# Shaping a nanobody around a fungal protein's tryptophan

A tryptophan, with its broad aromatic ring, sat in a helix at the site explored here, close to an arginine and a tyrosine. The target was a putative DUF1687 domain-containing protein from Erysiphaceae, the powdery mildew fungi, and the binder was a 116-residue nanobody. All structures and binding effects here were computed, and would need confirming by experiment.

Target sequence: MFRFHKTLDVITLFHKTNSSASRNVYNILKKASENASAASSGVSSSSDSSSFKKRDPFELEITEELPTRDQLRSILEYVREGPGIESVIINGAKNEDDAWKKMIANSDNLHRPLIVDWTRGRATSQTNESEILKMIGLQI

Starting nanobody: QVQLQESGGGLVQAGGSLRLSCVASGRIDSNDQMVWFRQAPGKERKFVAAIYGSSTEYAESVKGRFTISRDNAKNTVHLQMNSLKPEDTAVYYCHSLNLGTLVAYWGKGTQVTVSS

Modelled complex:
Amino acid sequence: MFRFHKTLDVITLFHKTNSSASRNVYNILKKASENASAASSGVSSSSDSSSFKKRDPFELEITEELPTRDQLRSILEYVREGPGIESVIINGAKNEDDAWKKMIANSDNLHRPLIVDWTRGRATSQTNESEILKMIGLQI
Amino acid sequence: QVQLQESGGGLVQAGGSLRLSCVASGRIDSNDQMVWFRQAPGKERKFVAAIYGSSTEYAESVKGRFTISRDNAKNTVHLQMNSLKPEDTAVYYCHSLNLGTLVAYWGKGTQVTVSS
């Protein structure tokens, strides 16, 4: 079965089901995905174009699996907040290689929830709704 | 492994045009999305434009001025930049993302400088 998609965007949530912060982020992203899909399908009678932009639909992937080595490399490239960025994503990490080793040694070293917008090249472990929406191109 | 090489950057007067090219040296398949990013001095890297098949997407700040296009026969992606502004000054990076595997590659970047 072949389906037509305009969606260029894939967002992954590396989720931790037993974390209330992660469940809140899940709900934020799920709602954002549903709103984007509704707008794309022509449900645009709401012309209240508030101060934020509607985003095109995106594929939302929810997983409790660890990122692969290549995915981790991409994530670290996407999160550019200054020196030592690896420790923001992986507890105690000093560089990319160290981040991989620490994550494999103890999966709890991965800081979750972790949101990755692969298409726009952005990633965050922030749990604040306005920061998440800002990152994925929605503003309040 | 894919290697990406950007070219076409340079110094241009405001209001001018530049055409950037990104050549891929590895196999790029139908699931590969090609993206342009830019990074101004002291700022975070920002999305500029993406192309996947016939679908395109642009950052609001460049809509109407920039056009992304793809030449599959040459394994090349272009960014046509018109009506350039000093704010467009940045290093422009080519980025490939396979939407099936989520494996990504980055180019080395090409400098664009727009003078007033």
């Amino acid at each position: 079965m072949f389906r037509f998609h305009k969606t260029l965007d894939v967002i992954t949530l590396f989720h931790k089901t037993n974390s209330s912060a992660s469940r809140n982020v899940y709900n934020i992203l799920k709602k954002a995905s549903e709103n984007a899909s509704a707008a794309s399908s022509g449900v645009s009678s709401s012309s209240d174009s508030s101060s934020f932009k509607k985003r095109d639909p995106f594929e939302l992937e929810i997983t409790e699996e660890l990122p692969t080595r290549d995915q981790l490399r991409s994530i670290l490239e996407y999160v550019r907040e200054g020196p030592g960025i690896e420790s923001v994503i992986i507890n105690g990490a000093k560089n990319e290689d160290d981040a991989w080793k620490k994550m494999i040694a103890n999966s709890d070293n991965l800081h979750r929830p972790l949101i990755v917008d692969w298409t726009r090249g952005r990633a965050t472990s922030q749990t604040n709704e306005s920061e998440i929406l800002k990152m994925i191109g929605l503003q309040i | 492994q894919v290697q990406l090489q950007e070219s076409g950057g340079g110094l241009v007067q405001a209001g001018g045009s530049l055409r950037l090219s990104c050549v891929a040296s590895g196999r790029i398949d139908s699931n590969d999305q090609m993206v342009w990013f830019r990074q101004a001095p002291g700022k975070e890297r920002k999305f500029v434009a993406a192309i996947y098949g016939s679908s395109t997407e642009y950052a609001e700040s460049v809509k109407g001025r920039f056009t992304i296009s793809r030449d599959n026969a040459k394994n090349t992606v272009h960014l046509q930049m018109n009506s350039l502004k000093p704010e467009d000054t940045a290093v422009y990076y080519c980025h490939s993302l396979n939407l099936g595997t989520l494996v990504a590659y980055w180019g080395k970047g090409t400098q664009v400088t727009v003078s007033s």

Numbering runs sequentially along each chain, without an antibody scheme, and residues belong to the nanobody unless assigned to the target. Initially, CDR3 lay against the target's Trp118 and Tyr78, while CDR1 and CDR2 met its Leu8. Each mutant was built on the baseline, the best design so far, and compared with it.

## Ser55Pro + His95Arg + Thr101Pro

This mutant was predicted to diminish binding sharply, and no reliable complex emerged. His95 in CDR3 had hydrogen-bonded to and rested against the target's Tyr78, whereas Ser55 and Thr101 only grazed the target. A long, charged arginine may have fitted poorly, or the prolines may have distorted CDR2 and CDR3.

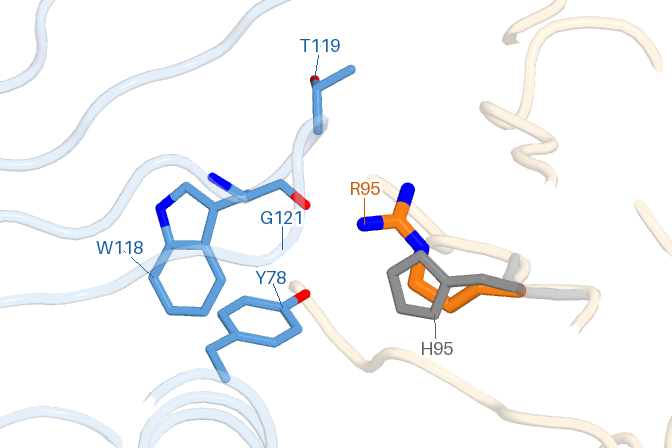
His95Arg, overlaid on the earlier pose near the target's Tyr78 and Trp118, with the old side chain gray, the new one orange and target residues blue. Only one of the repeated predictions is pictured each time, with dashes for its possible hydrogen bonds; some don't hold up in repeat predictions, and the text doesn't count them.

## Thr56Ile + His95Tyr + Leu102Ala

The calculation strongly disfavored this trio, leaving its placement uncertain. Thr56 in CDR2 had been peripheral, but the other mutations struck established contacts. Tyrosine needs more room than His95 had occupied beside the target's Tyr78, and alanine lacks the reach that let Leu102 cover the target's Val10 and Trp118. Either could have hurt.

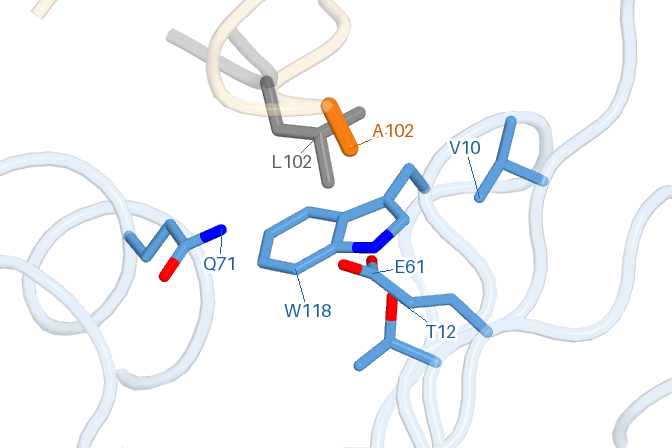
Leu102Ala, with the target's Val10, Glu61 and Trp118.

## Gln33Leu

Alone, this CDR1 mutation was predicted to destabilize the complex severely. Gln33 had hydrogen-bonded to the target's Leu8 backbone and Thr119 while packing against both residues. Leucine has no side-chain donor or acceptor, which probably helps explain why the mutant found no convincing pose.

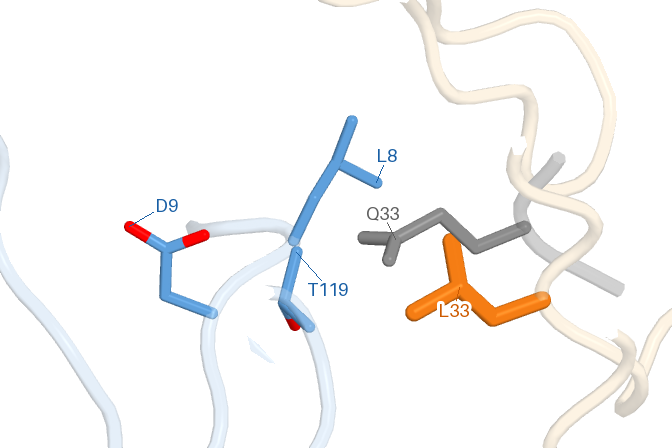
Gln33Leu beside the target's Leu8, Asp9 and Thr119.

## Val35Ile + Leu99Tyr + Thr101His

These mutations were computed to be unfavorable. Val35 in CDR1, and Leu99 and Thr101 in CDR3, had only brushed the target's Thr119, Val10 and Gln71, respectively. All three replacements were larger, so crowding was possible, but without a dependable pose the cause remained unclear.

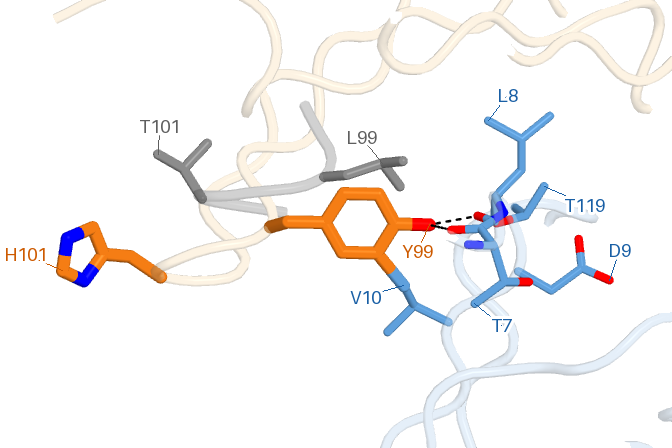
Leu99Tyr and Thr101His, with the target's Leu8, Val10 and Thr119.

## Leu99Met

This CDR3 mutation was predicted to boost binding and became the baseline. Where leucine had skimmed the target's Val10, Met99 used its backbone to hydrogen-bond with the target's His5. Tyr52 also gained a hydrogen bond to that histidine's backbone, and Phe47 and Ala50 picked up packing, although His95 lost some.

Methionine's flexible, unbranched side chain may have let CDR3 settle against the target's N-terminal loop.

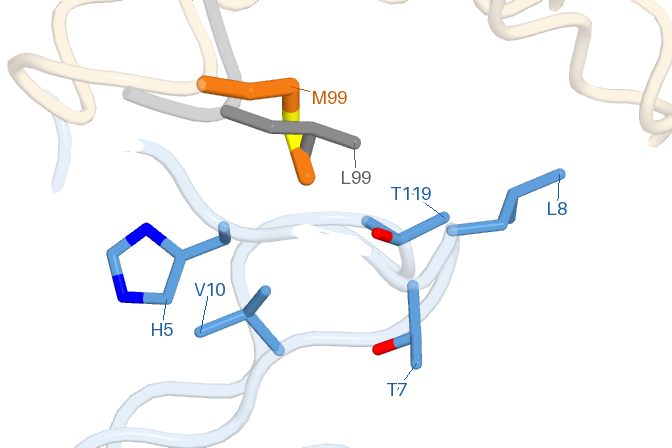
Leu99Met near the target's His5, Leu8 and Val10.

## Glu57Thr + Gly100Arg + Leu102Gly

A large drop in binding was predicted for this mutant. In CDR2, Thr57 hydrogen-bonded to the target's Asp56 but gave up glutamate's salt bridge to the target's Arg120. Gly102 lost leucine's packing on the target's His5 and Trp118, Arg100 made only glancing contact, and backbone hydrogen bonds from Met99 and Thr101 disappeared. Losing both a charge pair and hydrophobic cover probably outweighed the new bond.

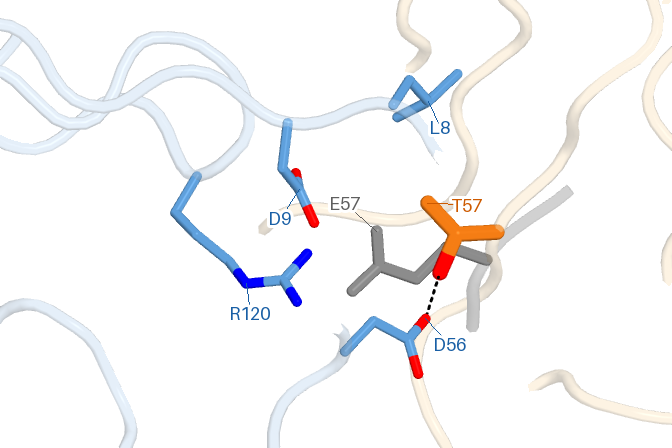
Glu57Thr among the target's Asp9, Asp56 and Arg120.

## Leu97Ile

The calculation disfavored this CDR3 swap. Both isomers packed against the target's Trp118, but Glu57 lost contact with the target's Leu8, and Leu102 with its His5. Isoleucine branches closer to the backbone and may have nudged the loops in this design, though the local contacts offered no explanation.

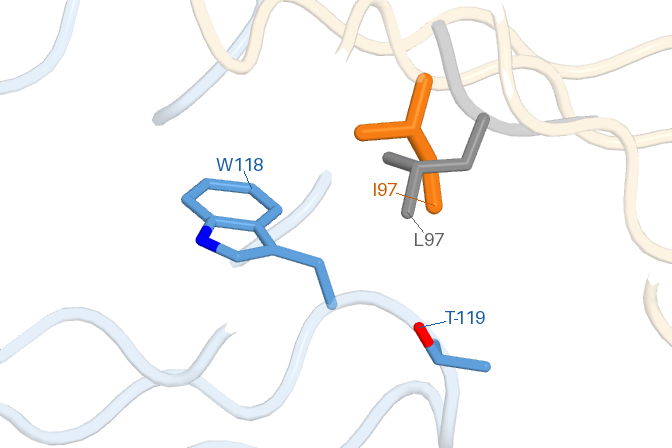
Leu97Ile next to the target's Trp118 and Thr119.

## Gln33Met

Methionine at position 33 was predicted to diminish binding. It preserved the packing against the target's Leu8 and Thr119 but lost both hydrogen bonds, and Ala50 and Tyr52 each shed a contact. Together with Gln33Leu, this suggested that filling the space was not enough: the site favored glutamine's polar amide.

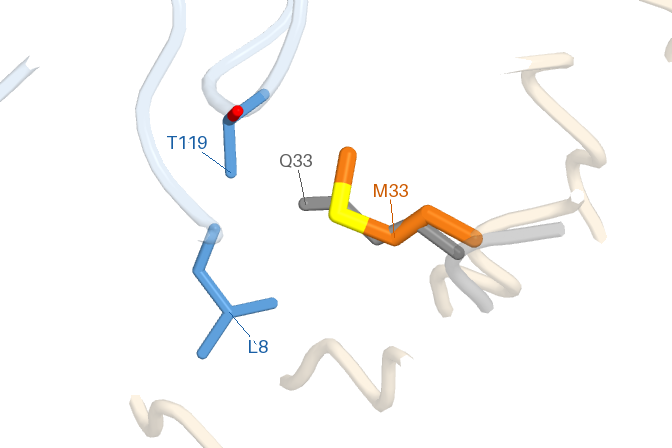
Gln33Met with the target's Leu8 and Thr119.

## Asn31Leu + Tyr52Asn

This pair was computed to be unfavorable. Asn31 in CDR1 had touched the target's Phe4, while Tyr52 in CDR2 had hydrogen-bonded to the target's His5 backbone and lain against its Thr7 and Leu8. Neither replacement held a lasting contact. Asparagine was probably too short to stand in for tyrosine, although the two mutations were not separated.

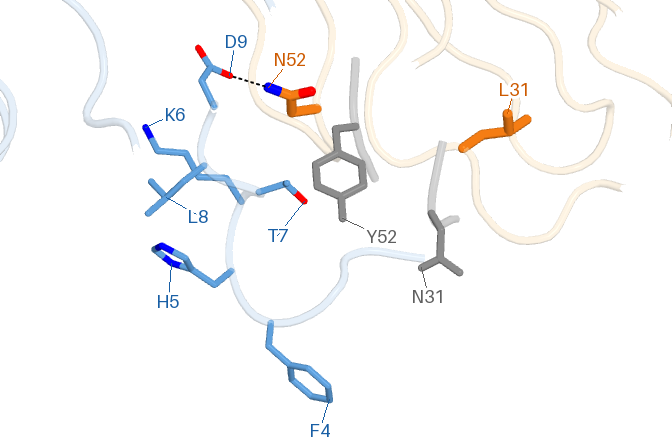
Tyr52Asn and Asn31Leu along the target's Phe4, His5, Thr7 and Leu8.

## Ser55Leu + Asn98Tyr

Together, these mutations were predicted to stabilize the complex, and both entered the baseline. Ser55 in CDR2 had hardly reached the target's Leu8, whereas leucine packed against its Thr7 and Leu8. Ala104 gained a backbone hydrogen bond to the target's Ser74, while Leu102 left its His5.

The added nonpolar contact was a plausible benefit. Position 98 stayed clear of the target as either residue, but could have helped by shaping CDR3.

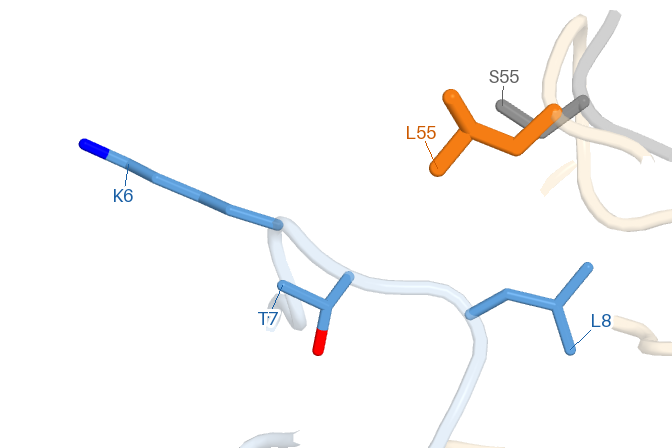
Ser55Leu beside the target's Lys6, Thr7 and Leu8.

## Glu57Asp + Met99Ala

This mutant was disfavored by the calculation. Asp57 kept the salt bridge to the target's Arg120, but Ala99 lost methionine's packing and backbone hydrogen bond with the target's His5. Gln33 and Ala104 also lost contacts, despite gains by Arg45 and Tyr52. Alanine has the same backbone groups as methionine, so the longer side chain may have been holding them in position.

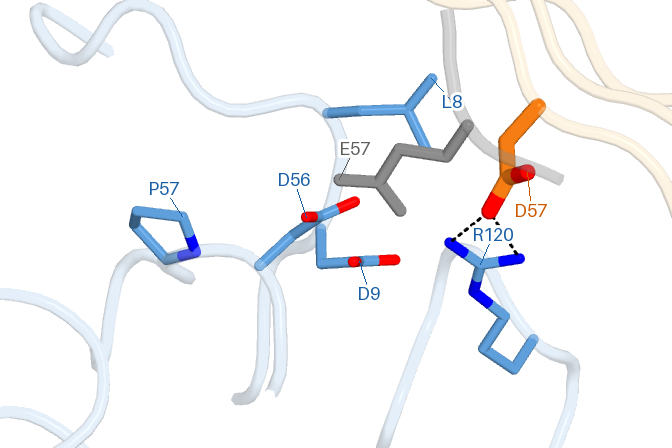
Glu57Asp with the target's Leu8, Asp56 and Arg120.

## Met99Ala + Val103Asn

These CDR3 mutations were predicted to destabilize the complex greatly, and no trustworthy pose was found. Met99 had engaged the target's His5, and Val103 had rested on its Asp70. Both mutants carrying Ala99 had now fallen short, casting suspicion on the shortened side chain, though it was never tried alone.

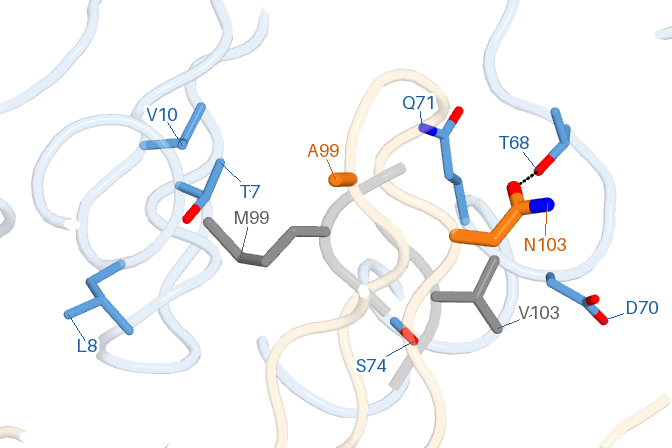
Met99Ala and Val103Asn, with the target's Val10, Thr68 and Asp70.

## Glu57Asp + Leu97Ile + Val103Asn

The calculation favored this combination, which became the baseline. Asn103 kept valine's packing on the target's Asp70 and added a hydrogen bond to its Thr68, an amide suiting that polar patch. Asp57 gave up some packing but held the salt bridge to the target's Arg120, and Ile97 stayed on its Trp118.

Elsewhere, Tyr105 hydrogen-bonded to the target's Asp70, His95 regained packing on its Tyr78, and Arg45 traded contact with its Glu81 for a salt bridge to its Glu77. Ala50 and Ala104 each lost a contact. All three mutations had appeared in unfavorable mutants, Leu97Ile on its own, so their value evidently depended on context.

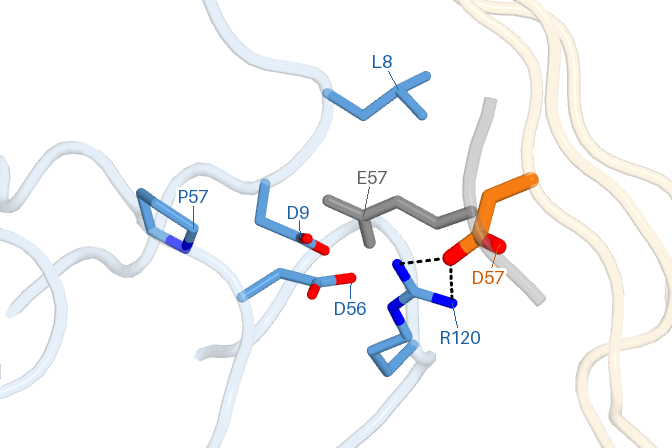
Glu57Asp near the target's Asp9, Asp56 and Arg120.

## Gly100Ala + Thr101Pro + Leu102Val

This CDR3 rewrite was predicted to diminish binding. Proline, which lacks a backbone NH, lost Thr101's hydrogen bond to the target's Gln71. Val102 made backbone hydrogen bonds to the target's Glu61 and Gln71 and still touched its Trp118, but left its Val10. Ala100 made no stable contact. Meanwhile, Tyr52 released the target's His5 and Leu8, suggesting that reshaping CDR3 carried a cost in CDR2.

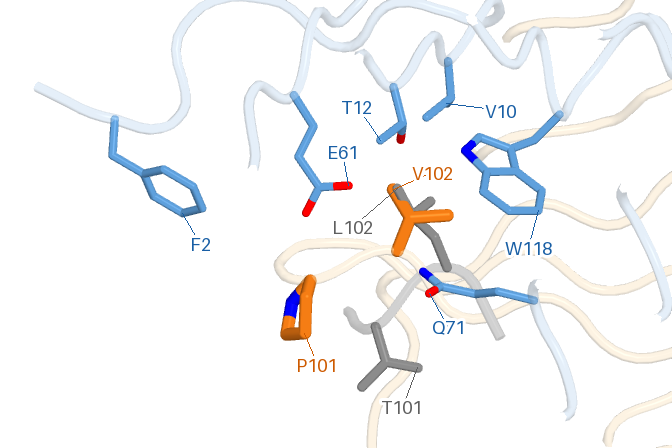
Leu102Val and Thr101Pro, with the target's Val10, Glu61, Gln71 and Trp118.

## His95Leu + Leu102Trp + Ala104Phe

This trio was computed to be highly unfavorable, with no well-defined complex. Leucine could not reproduce His95's side-chain hydrogen bond to the target's Tyr78. Leu102 and Ala104 already touched the target's Trp118, so two large aromatic replacements may also have overfilled the space around it.

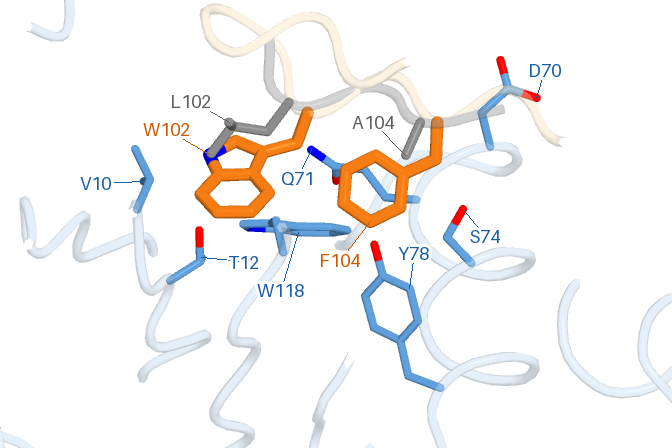
Leu102Trp and Ala104Phe, overlaid on the earlier pose near the target's Val10, Tyr78 and Trp118.

## Asp57Lys + Met99Leu + Asn103Val

The calculation strongly disfavored this mutant. Lys57 formed salt bridges with the target's Asp9 and Asp56, but the bridge to its Arg120 vanished, as did Phe47's packing on that arginine. Restoring Leu99 and Val103 gave up hydrogen bonds to the target's His5 and Thr68, and Tyr52 also let go of that histidine. The new charge pairs apparently could not offset these combined losses.

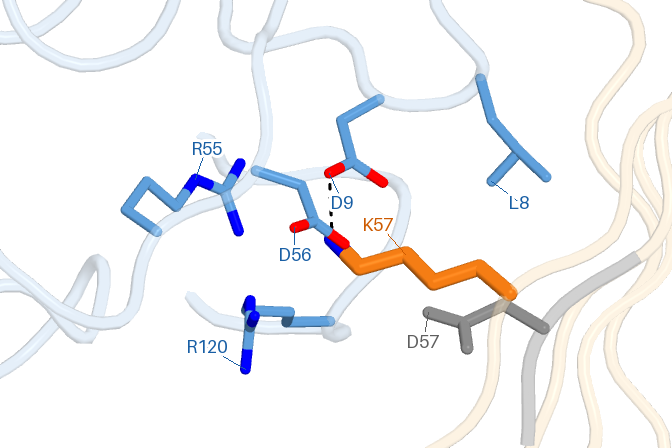
Asp57Lys among the target's Asp9, Asp56 and Arg120.

## The final design

The best design carried Ser55Leu + Glu57Asp + Leu97Ile + Asn98Tyr + Leu99Met + Val103Asn. It was predicted to bind far better than the starting nanobody, with a confidently modelled interface.

Final nanobody: QVQLQESGGGLVQAGGSLRLSCVASGRIDSNDQMVWFRQAPGKERKFVAAIYGSLTDYAESVKGRFTISRDNAKNTVHLQMNSLKPEDTAVYYCHSIYMGTLNAYWGKGTQVTVSS

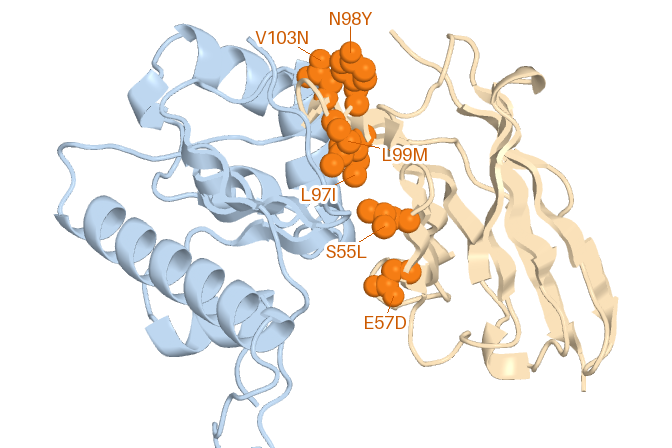
The whole final complex, with the target pale blue, the nanobody pale orange and the side chains that differ from the start as orange spheres.

## What the predictions favor against this target

Along the target's N-terminal stretch, the predictions favored hydrogen bonds backed by packing. The clearest evidence came from single mutations: Gln33, bridging the target's Leu8 and Thr119, beat both nonpolar replacements, and Met99 beat leucine by engaging the target's His5. Tyr52 and Leu55 supplied aromatic and aliphatic cover for the target's Thr7 and Leu8.

Around the target's Trp118, the preferred designs had modest nonpolar side chains: leucine or isoleucine at 97, depending on context, Leu102 and Ala104. The target's Arg120 was met by an acid at 57, despite nearby target aspartates, and by framework residues Phe37 and Phe47. On the polar helical face, His95 and Trp106 met the target's Tyr78, Asn103 its Thr68, Tyr105 its Asp70, and Arg45 its Glu77.

The calculations argued most directly against a nonpolar residue at 33. They also disfavored every mutant that replaced His95, resized Leu102, shortened Met99 to alanine, put proline at 101 or removed the acid at 57, though those changes always came with other mutations and are less certain as individual rules.